The target was the bacterial chemotaxis protein CheW.

Target sequence: MAESQTDPAGGNTPPLQVVSFRLFNEVYALDILYVQEIIRMLPVTHVPRAAEWIAGVINLRGQIIPLIRLASRLGLDVEQPGRNTRFMIVRGRDQGLGLIVDEVLEVLRLSPQVLEPPPSHLAHRDYIQAVSKQERGLVIVLDPQKILYHPSRHEALQEAL

Starting minibinder: MDEEFKKKFLEALKKDDFDGVEKLLKEYYGDEFDKFYKKIGDDNPKLYRQVLAVFLVVTDDTLFSDDPEAHKLFDKAWEKFMKYLKKNQ

Predicted starting complex, target first:
């Protein structure tokens, strides 16, 4: 009988568990299942001719892990590294990928009822899985699959022209 | 960058010619490839293929940044290239 209550949209979908983090003055989040580990900054080796959003690589226990400046990847203002800067090592295709973030915050449990699709005209919406209004402000849940190879970078430019 | 180089690169990807892809990457980056490999991996053969994967990503992002069809080829080739690299470790 307890389970027969009116379901919200999405039926029996379990809550999304995310790691929240800060980029400049905004809060983003990523599905915790994609987060392998969170480490403090290490020396970064620059990759020749790489675009600004590719910070370089690190050698993490014998694995070459590419690092991206996530704020730059998303077209946001880039904060100078500080004491709270972290590398979030996430599950990539065949190897880990490092996301440089300005601060790692808390793990959140986001029920389907609080998840909304990104607004259709939001500039970087193609990277976004969902948004959620929380007590402290908006949390923007990123789609990990789209961070590396996002075709909307080209679509957004084409539409602006 | 030479449009002929870009065309050769895309053709190698379409044909799954990963020896060709490797050769083209090393030709394009020249001494920078060797210096990077030395710096990050100390010329460790076990890291060579990971270094190639890094330059594949960089090449896609830089030379083909405004070409959605090229991105699709890179995306499809990525999984095959990584499997090719694992088999040759």
């Amino acid at each position: 009988m307890a389970e027969s209550q009116t379901d919200p949209a999405g039926g029996n979908t379990p809550p999304l568990q995310v790691v929240s983090f800060r980029l400049f003055n905004e809060v983003y989040a990523l599905d915790i299942l994609y987060v392998q580990e969170i480490i403090r900054m290490l020396p970064v080796t620059h990759v020749p001719r790489a675009a600004e959003w590719i910070a370089g690589v690190i050698n993490l226990r014998g694995q070459i892990i590419p690092l991206i400046r996530l704020a730059s990847r998303l077209g946001l203002d880039v904060e100078q590294p500080g004491r709270n800067t972290r590398f979030m090592i996430v599950r990539g295709r065949d190897q880990g990928l490092g996301l440089i973030v300005d601060e790692v915050l808390e793990v959140l449990r986001l029920s389907p009822q609080v998840l909304e699709p990104p607004p259709s005209h939001l500039a970087h919406r193609d990277y976004i899985q969902a948004v959620s209004k929380q007590e402290r402000g908006l949390v923007i849940v990123l789609d990990p699959q789209k961070i590396l190879y996002h075709p909307s970078r080209h679509e957004a430019l084409q539409e602006a022209l | 960058m030479d449009e002929e180089f870009k065309k050769k690169f895309l053709e190698a990807l379409k044909k799954d010619d990963f020896d060709g892809v490797e050769k083209l990457l090393k030709e394009y980056y020249g001494d920078e490839f060797d210096k990077f490999y030395k710096k990050i991996g100390d010329d460790n053969p076990k890291l060579y293929r990971q270094v190639l994967a890094v330059f594949l990503v960089v090449t896609d992002d830089t030379l083909f940044s405004d070409d959605p069809e090229a991105h699709k080829l890179f995306d499809k080739a990525w999984e095959k290239f990584m499997k090719y690299l694992k088999k040759n470790q």

Every structure and binding effect described here was computed, not measured.

The first trial was Y29W+S65D+K72E. The binder's Tyr29, in helix 2, lay against target Arg49, while Ser65 and Lys72 had no lasting partners. For this binder, the set was predicted to hinder binding. Trp29 added target Pro48, but binder Phe36 lost that contact, and hydrogen bonds to target Arg49 and Trp53 disappeared. The other new residues stayed clear of CheW, so the larger ring may have crowded its neighbours.

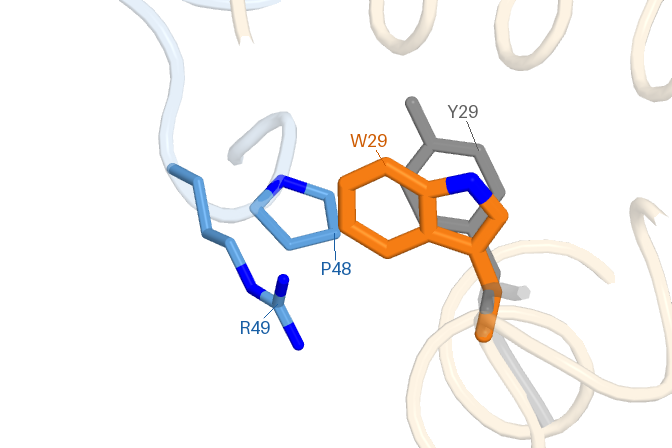
Y29W beside target Pro48 and Arg49, with the old side chain gray, the new one orange and target residues blue. These views use one predicted model apiece and draw its polar contacts as dashes; a bond that most other predictions lack is treated as absent in the text.

Trial 2 made Y29W+F36L on the starting design. Besides the tyrosine at target Arg49, it replaced a helix 3 ring that covered target Thr45 through Pro48 and Val57. Carrying both, the binder was predicted to bind far worse than the running best. No reliable complex emerged, leaving no contacts to explain the drop.

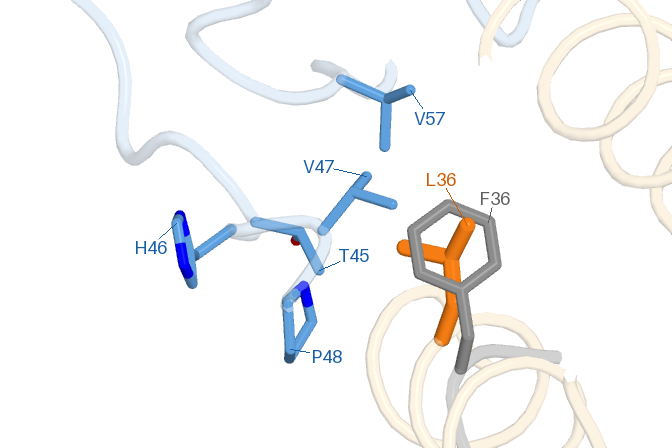
F36L with target Thr45 through Pro48 and Val57.

Trial 3 was E32W+S65Q+H71A. Binder Glu32 touched target Pro48 and formed a salt bridge with Arg49; binder Ser65 was free, and His71 grazed target Arg153. Modelled binding moved sharply downward from the running best. The binder shifted, with Gln65 reaching target Trp53 and Trp32 lying along target Thr45 through Pro48. Binder Phe36 lost most of that stretch, suggesting that the two rings competed for one surface.

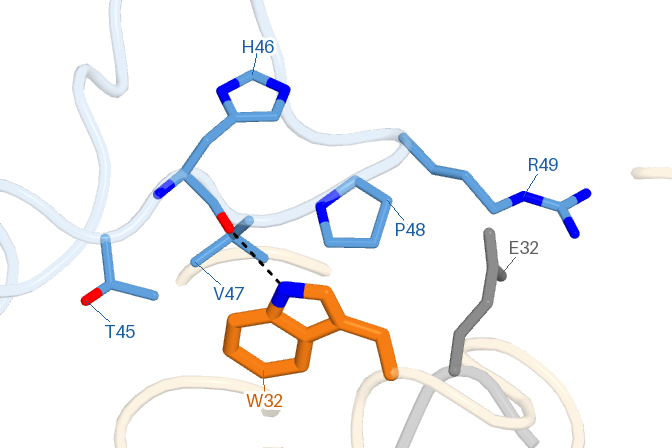
E32W with target Thr45 through Arg49.

Trial 4 brought D60Q+D61M+W78Y. In binder helix 4, Asp60 had no partner and Asp61 hydrogen-bonded to target Trp53; in helix 5, Trp78 rested on target Arg93. Computationally, this binder compared favorably with the running best and replaced it. In a shifted pose, Met61 lay on target Trp53, Gln60 brushed Arg93, and Tyr78 met Arg93 and Asp94 while hydrogen-bonding to Gln95. Binder Gln50 and Thr62 gained hydrogen bonds to the target backbone at Gly62 and Ala51, respectively. Methionine plausibly suited the indole better than a carboxylate did, though no substitution was tested alone.

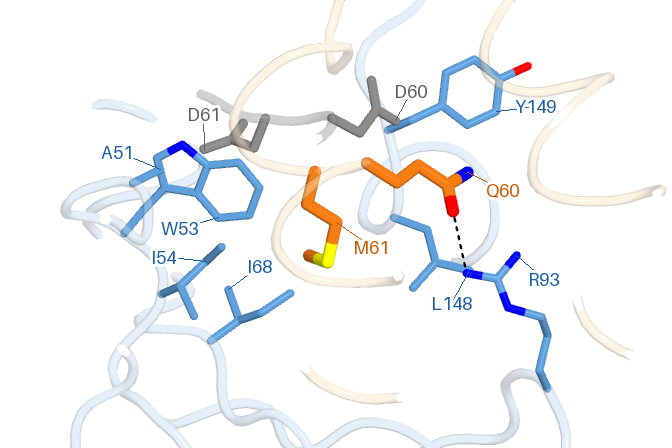
D61M and D60Q among target Trp53, Ile54, Ile68 and Arg93.

Trial 5 was Y28R+Y29L+M61S+S65N. Both binder tyrosines contacted target Arg49, Met61 sat on target Trp53, and Ser65 skimmed target His150. The variant was predicted to be roughly equivalent to the running best and was not kept. Leu29 and Ser61 preserved their predecessors' contacts, which may explain the tolerance. Arg28 put like charge near target Arg49, and binder Thr62 lost its hydrogen bond, with no evident net cost.

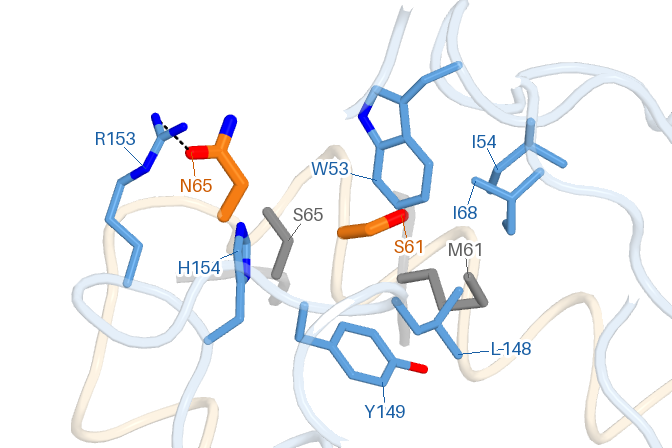
M61S and S65N with target Trp53, Ile54, Tyr149 and Arg153.

Trial 6, K46L+P68K+E69T, changed binder Pro68, which leaned on target His154, and Lys46 and Glu69, which only grazed target Gln63 and His154. Predicted binding was down against the running best. Lys68 reached target Tyr149 and Glu155 and paired with Glu159, while Leu46 and Thr69 made no stable contact. The contacts did not explain the loss; perhaps proline had helped define the start of helix 5.

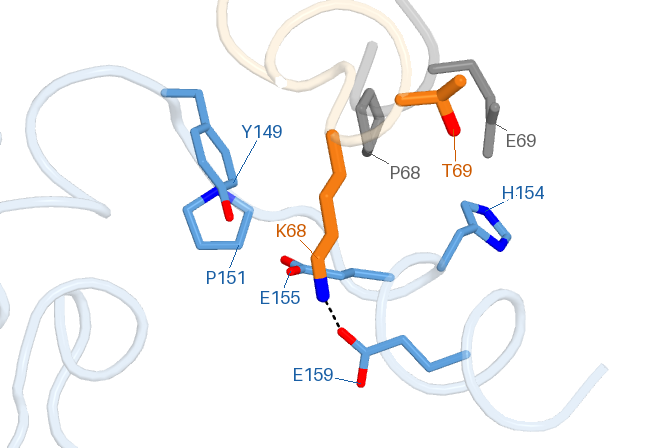
P68K and E69T with target Tyr149, His154, Glu155 and Glu159.

Trial 7 was E32M+K39I+S65N+H71F. Binder Glu32 paired with target Arg49, Lys39 touched target Thr45, and Ser65 and His71 lightly met target His150 and Tyr149. The combination was computed to hinder binding. Phe71 settled against target Tyr149 through Pro151 and Asn65 made glancing contacts, but Ile39 let go and the salt bridge vanished. Met32 moved onto target Thr45 and Val47 as binder Phe36 lost His46 and Val47, again suggesting competition.

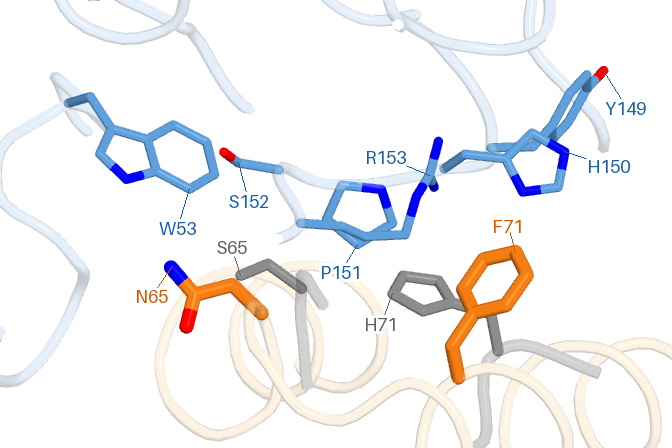
S65N and H71F with target Trp53 and Tyr149 through Arg153.

Trial 8 put F55W+T62V into helix 4. Binder Phe55 covered target Val47 and Pro48, while Thr62 sat against target Ala50 and hydrogen-bonded to the Ala51 backbone. With this pair, the binder was expected to bind far worse than the running best, and it could not be placed with confidence. Valine lacks threonine's hydroxyl and tryptophan may have overfilled its site, but the effects could not be separated.

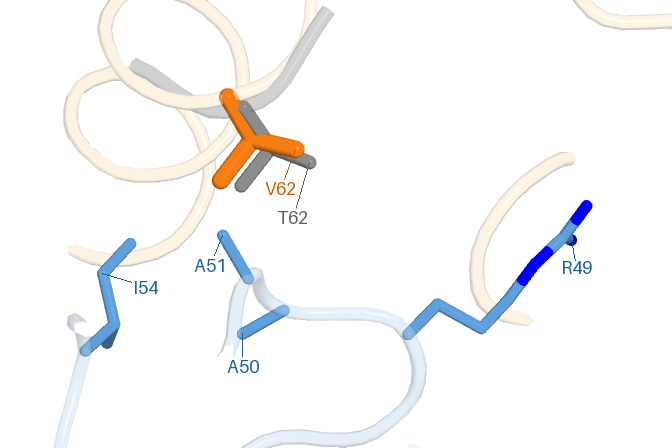
T62V with target Arg49, Ala50, Ala51 and Ile54.

Trial 9, Q50I+T62L, replaced two binder side chains that bonded to the target backbone, Gln50 at Gly62 and Ile64, and Thr62 at Ala51. Per the model, binding fell steeply relative to the running best. Again there was no trustworthy pose. Neither new side chain can hydrogen-bond, which could have left those backbone groups unsatisfied.

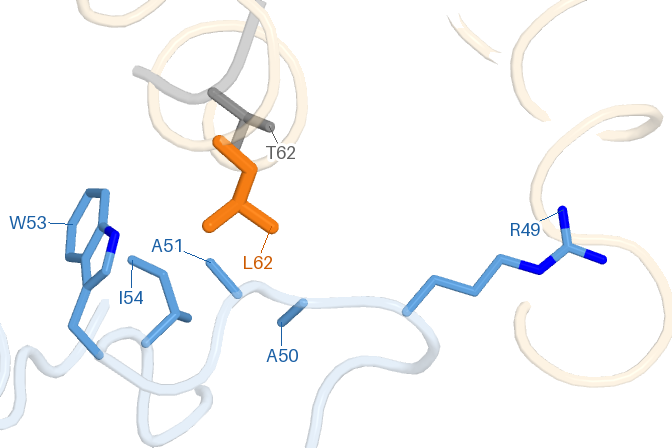
T62L with target Ala50, Ala51, Trp53 and Ile54.

Trial 10 was E32W+V54F+H71F. Binder Glu32 engaged target Pro48 and Arg49, Val54 touched target Val57, and His71 skimmed target Tyr149. Computationally, the binder compared very unfavorably with the running best. Phe54 spread across target Val47, Val57 and Pro66, Phe71 met Tyr149, and Trp32 kept only Pro48. Binder Tyr29 and Phe36 both lost contacts, so the added bulk probably disrupted existing packing.

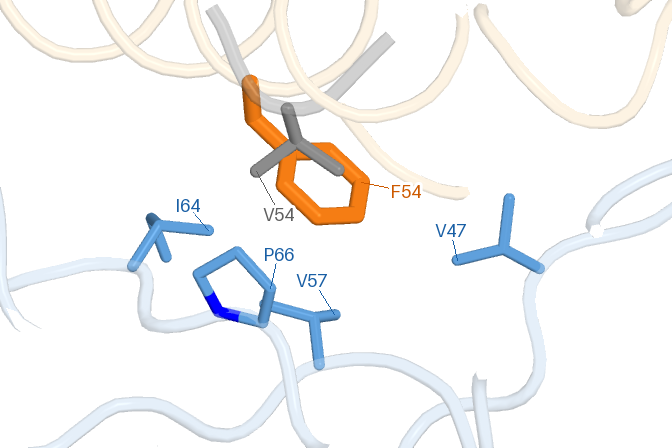
V54F with target Val47, Val57, Ile64 and Pro66.

Trial 11 made S65D+D75H. The binder's loop residue Ser65 just reached target His150, and Asp75 formed a salt bridge with target Arg93. The variant was a stronger predicted binder and became the running best. Asp65 paired with target Arg73 and made a main-chain hydrogen bond with His150, while His75 lay on target Arg93 and bonded to Asp94. S65D had found no partner in trial 1, so the new salt bridge may have depended on the pose adopted in trial 4.

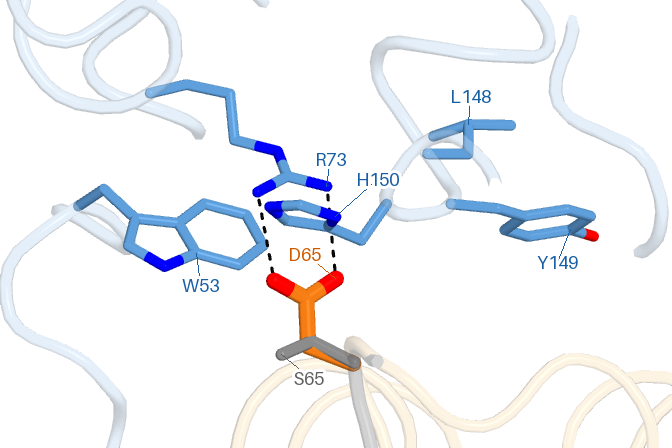
S65D with target Trp53, Arg73 and His150.

Trial 12 was Y28F+Q60I+H75D. Binder Tyr28 held target Arg49, Gln60 grazed target Tyr149, and His75 spanned target Arg93 and Asp94. Predicted binding was essentially flat, so the running best stayed. Phe28 kept the hydrogen bond to Arg49, which came from the binder's backbone and needed no hydroxyl. Ile60 found no partner, while Asp75 regained its salt bridge and bonded to target Tyr149. This hinted that Asp65 had mattered more than His75 in the preceding gain.

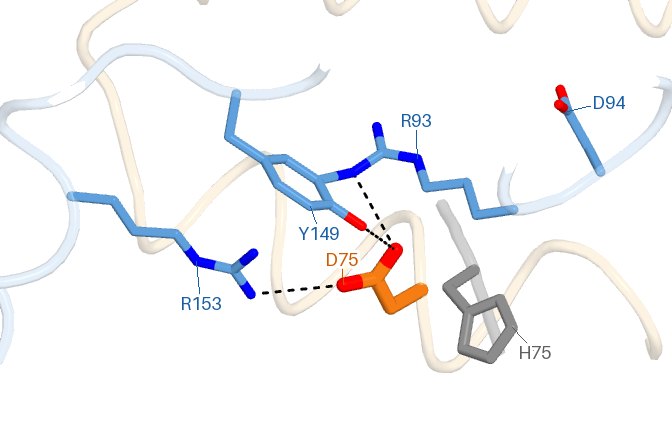
H75D with target Arg93, Asp94 and Tyr149.

Trial 13 was G20S+V57T. Binder Gly20 had no target contact, and the binder's own Val57 rested on target Gln95. The pair was predicted to be about binding-neutral and was set aside. Ser20 remained unengaged, and Thr57 hydrogen-bonded to Gln95, perhaps only repaying the cost of taking its hydroxyl out of water.

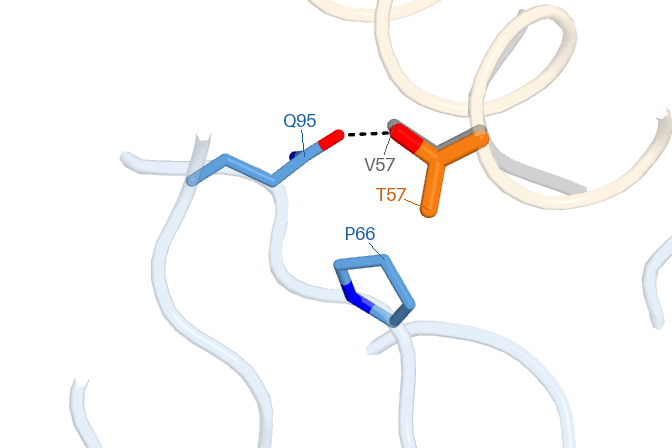
V57T with target Pro66 and Gln95.

Trial 14 brought Q60W+D65Y+D66N. Binder Asp65 held the salt bridge to target Arg73, while Gln60 and Asp66 brushed target Tyr149 and His150. Carrying these, the binder was modelled to bind worse than the running best. Tyr65 kept the main-chain bond and lay against target Trp53 and His150, Trp60 was unengaged, and Asn66 stayed peripheral. Losing the charge opposite Arg73 seemed the likeliest cause.

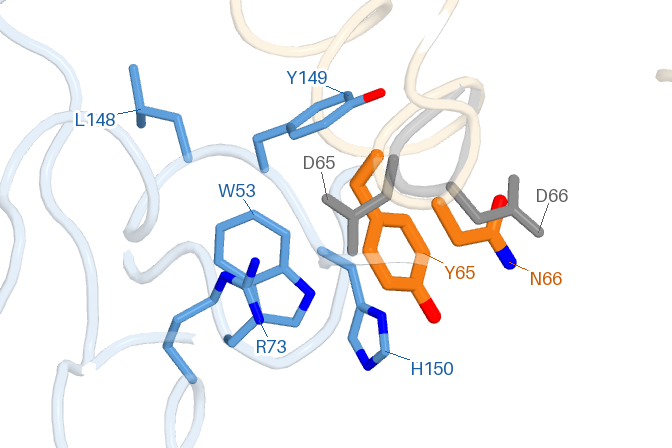
D65Y and D66N with target Trp53, Arg73 and His150.

Trial 15 was E32D+I40V+N44S+V57T. Binder Glu32 touched target Pro48, Ile40 covered target Thr45, Val57 and Ile64, Asn44 was free, and binder Val57 met target Gln95. Modelled binding moved upward, making this the running best. Asp32 retained Pro48, Val40 kept only Thr45, and Ser44 stayed free. Target Gln95 now bonded to binder Thr57 and the Ala53 backbone instead of Tyr78. Since V57T had made little difference in trial 13, the shorter side chains may have helped the binder settle, though the contacts gave no clear explanation.

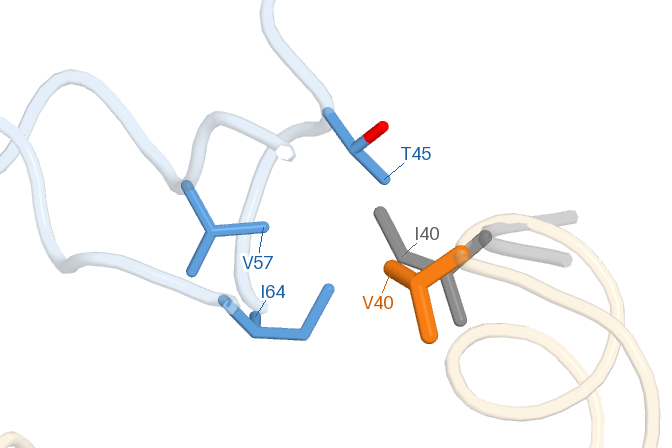
I40V with target Thr45, Val57 and Ile64.

Trial 16 was F36K+H71V+K72V. Binder Phe36 still covered target Thr45 through Pro48 and Val57, while His71 and Lys72 met target Tyr149 and Ala160. Computationally, the variant bound comparably to the running best and was not adopted. The valines kept those partners, Val71 adding target Arg153, but Lys36 only grazed target His46 and Pro48. Binder Tyr29, Tyr37 and Val40 picked up target Val47, Thr45 and Val57, possibly compensating for the missing ring.

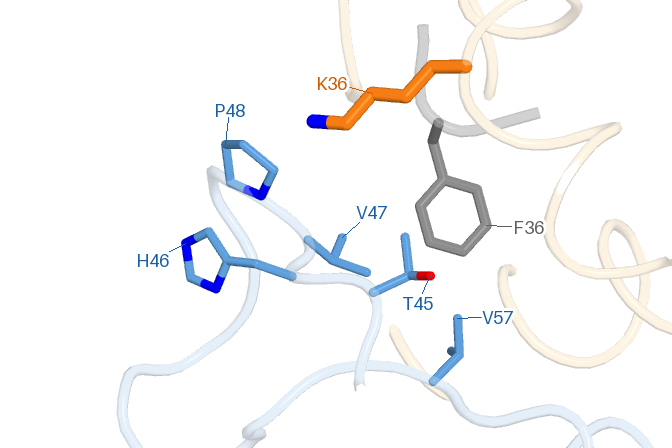
F36K with target Thr45 through Pro48 and Val57.

The best design overall came from trial 15 and carried E32D+I40V+N44S+V57T+D60Q+D61M+S65D+D75H+W78Y. It was predicted to bind far better than the start, with a confidently modelled interface.

Final sequence: MDEEFKKKFLEALKKDDFDGVEKLLKEYYGDDFDKFYKKVGDDSPKLYRQVLAVFLTVTQMTLFDDDPEAHKLFHKAYEKFMKYLKKNQ

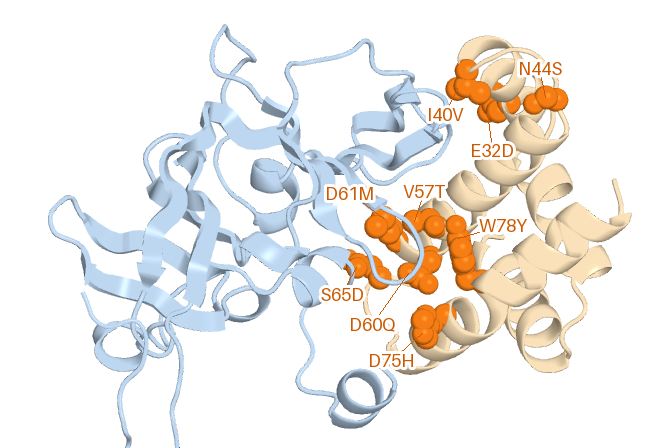
The final complex, with CheW pale blue, the binder pale orange and side chains that differ from the start as orange spheres.

Against CheW, the predictions favored a helix 4 with a moderately sized hydrophobic face: binder Val54, Phe55 and Val58 over target Val47, Pro48 and Val57, and binder Met61 against target Trp53, Ile54, Ile68 and Leu97, although serine at 61 was tolerated in one combination. Around that face they favored polar binder residues, with Gln50 and Thr62 bonding to the target backbone, Asp65 opposite target Arg73, and Thr57, His75 and Tyr78 along target Arg93 through Gln95. Aspartate also served at 75.

Binder positions 28, 29 and 36 covered target Thr45 through Arg49 with aromatic rings, though each could be replaced in some setting, and a small acidic residue suited position 32. The predictions disfavored sets that put large hydrophobic residues at 32, enlarged 29, 54 or 55, made 50 or 62 nonpolar, or removed Asp65 or Pro68. Because those substitutions always came with others, their individual costs remained inferences.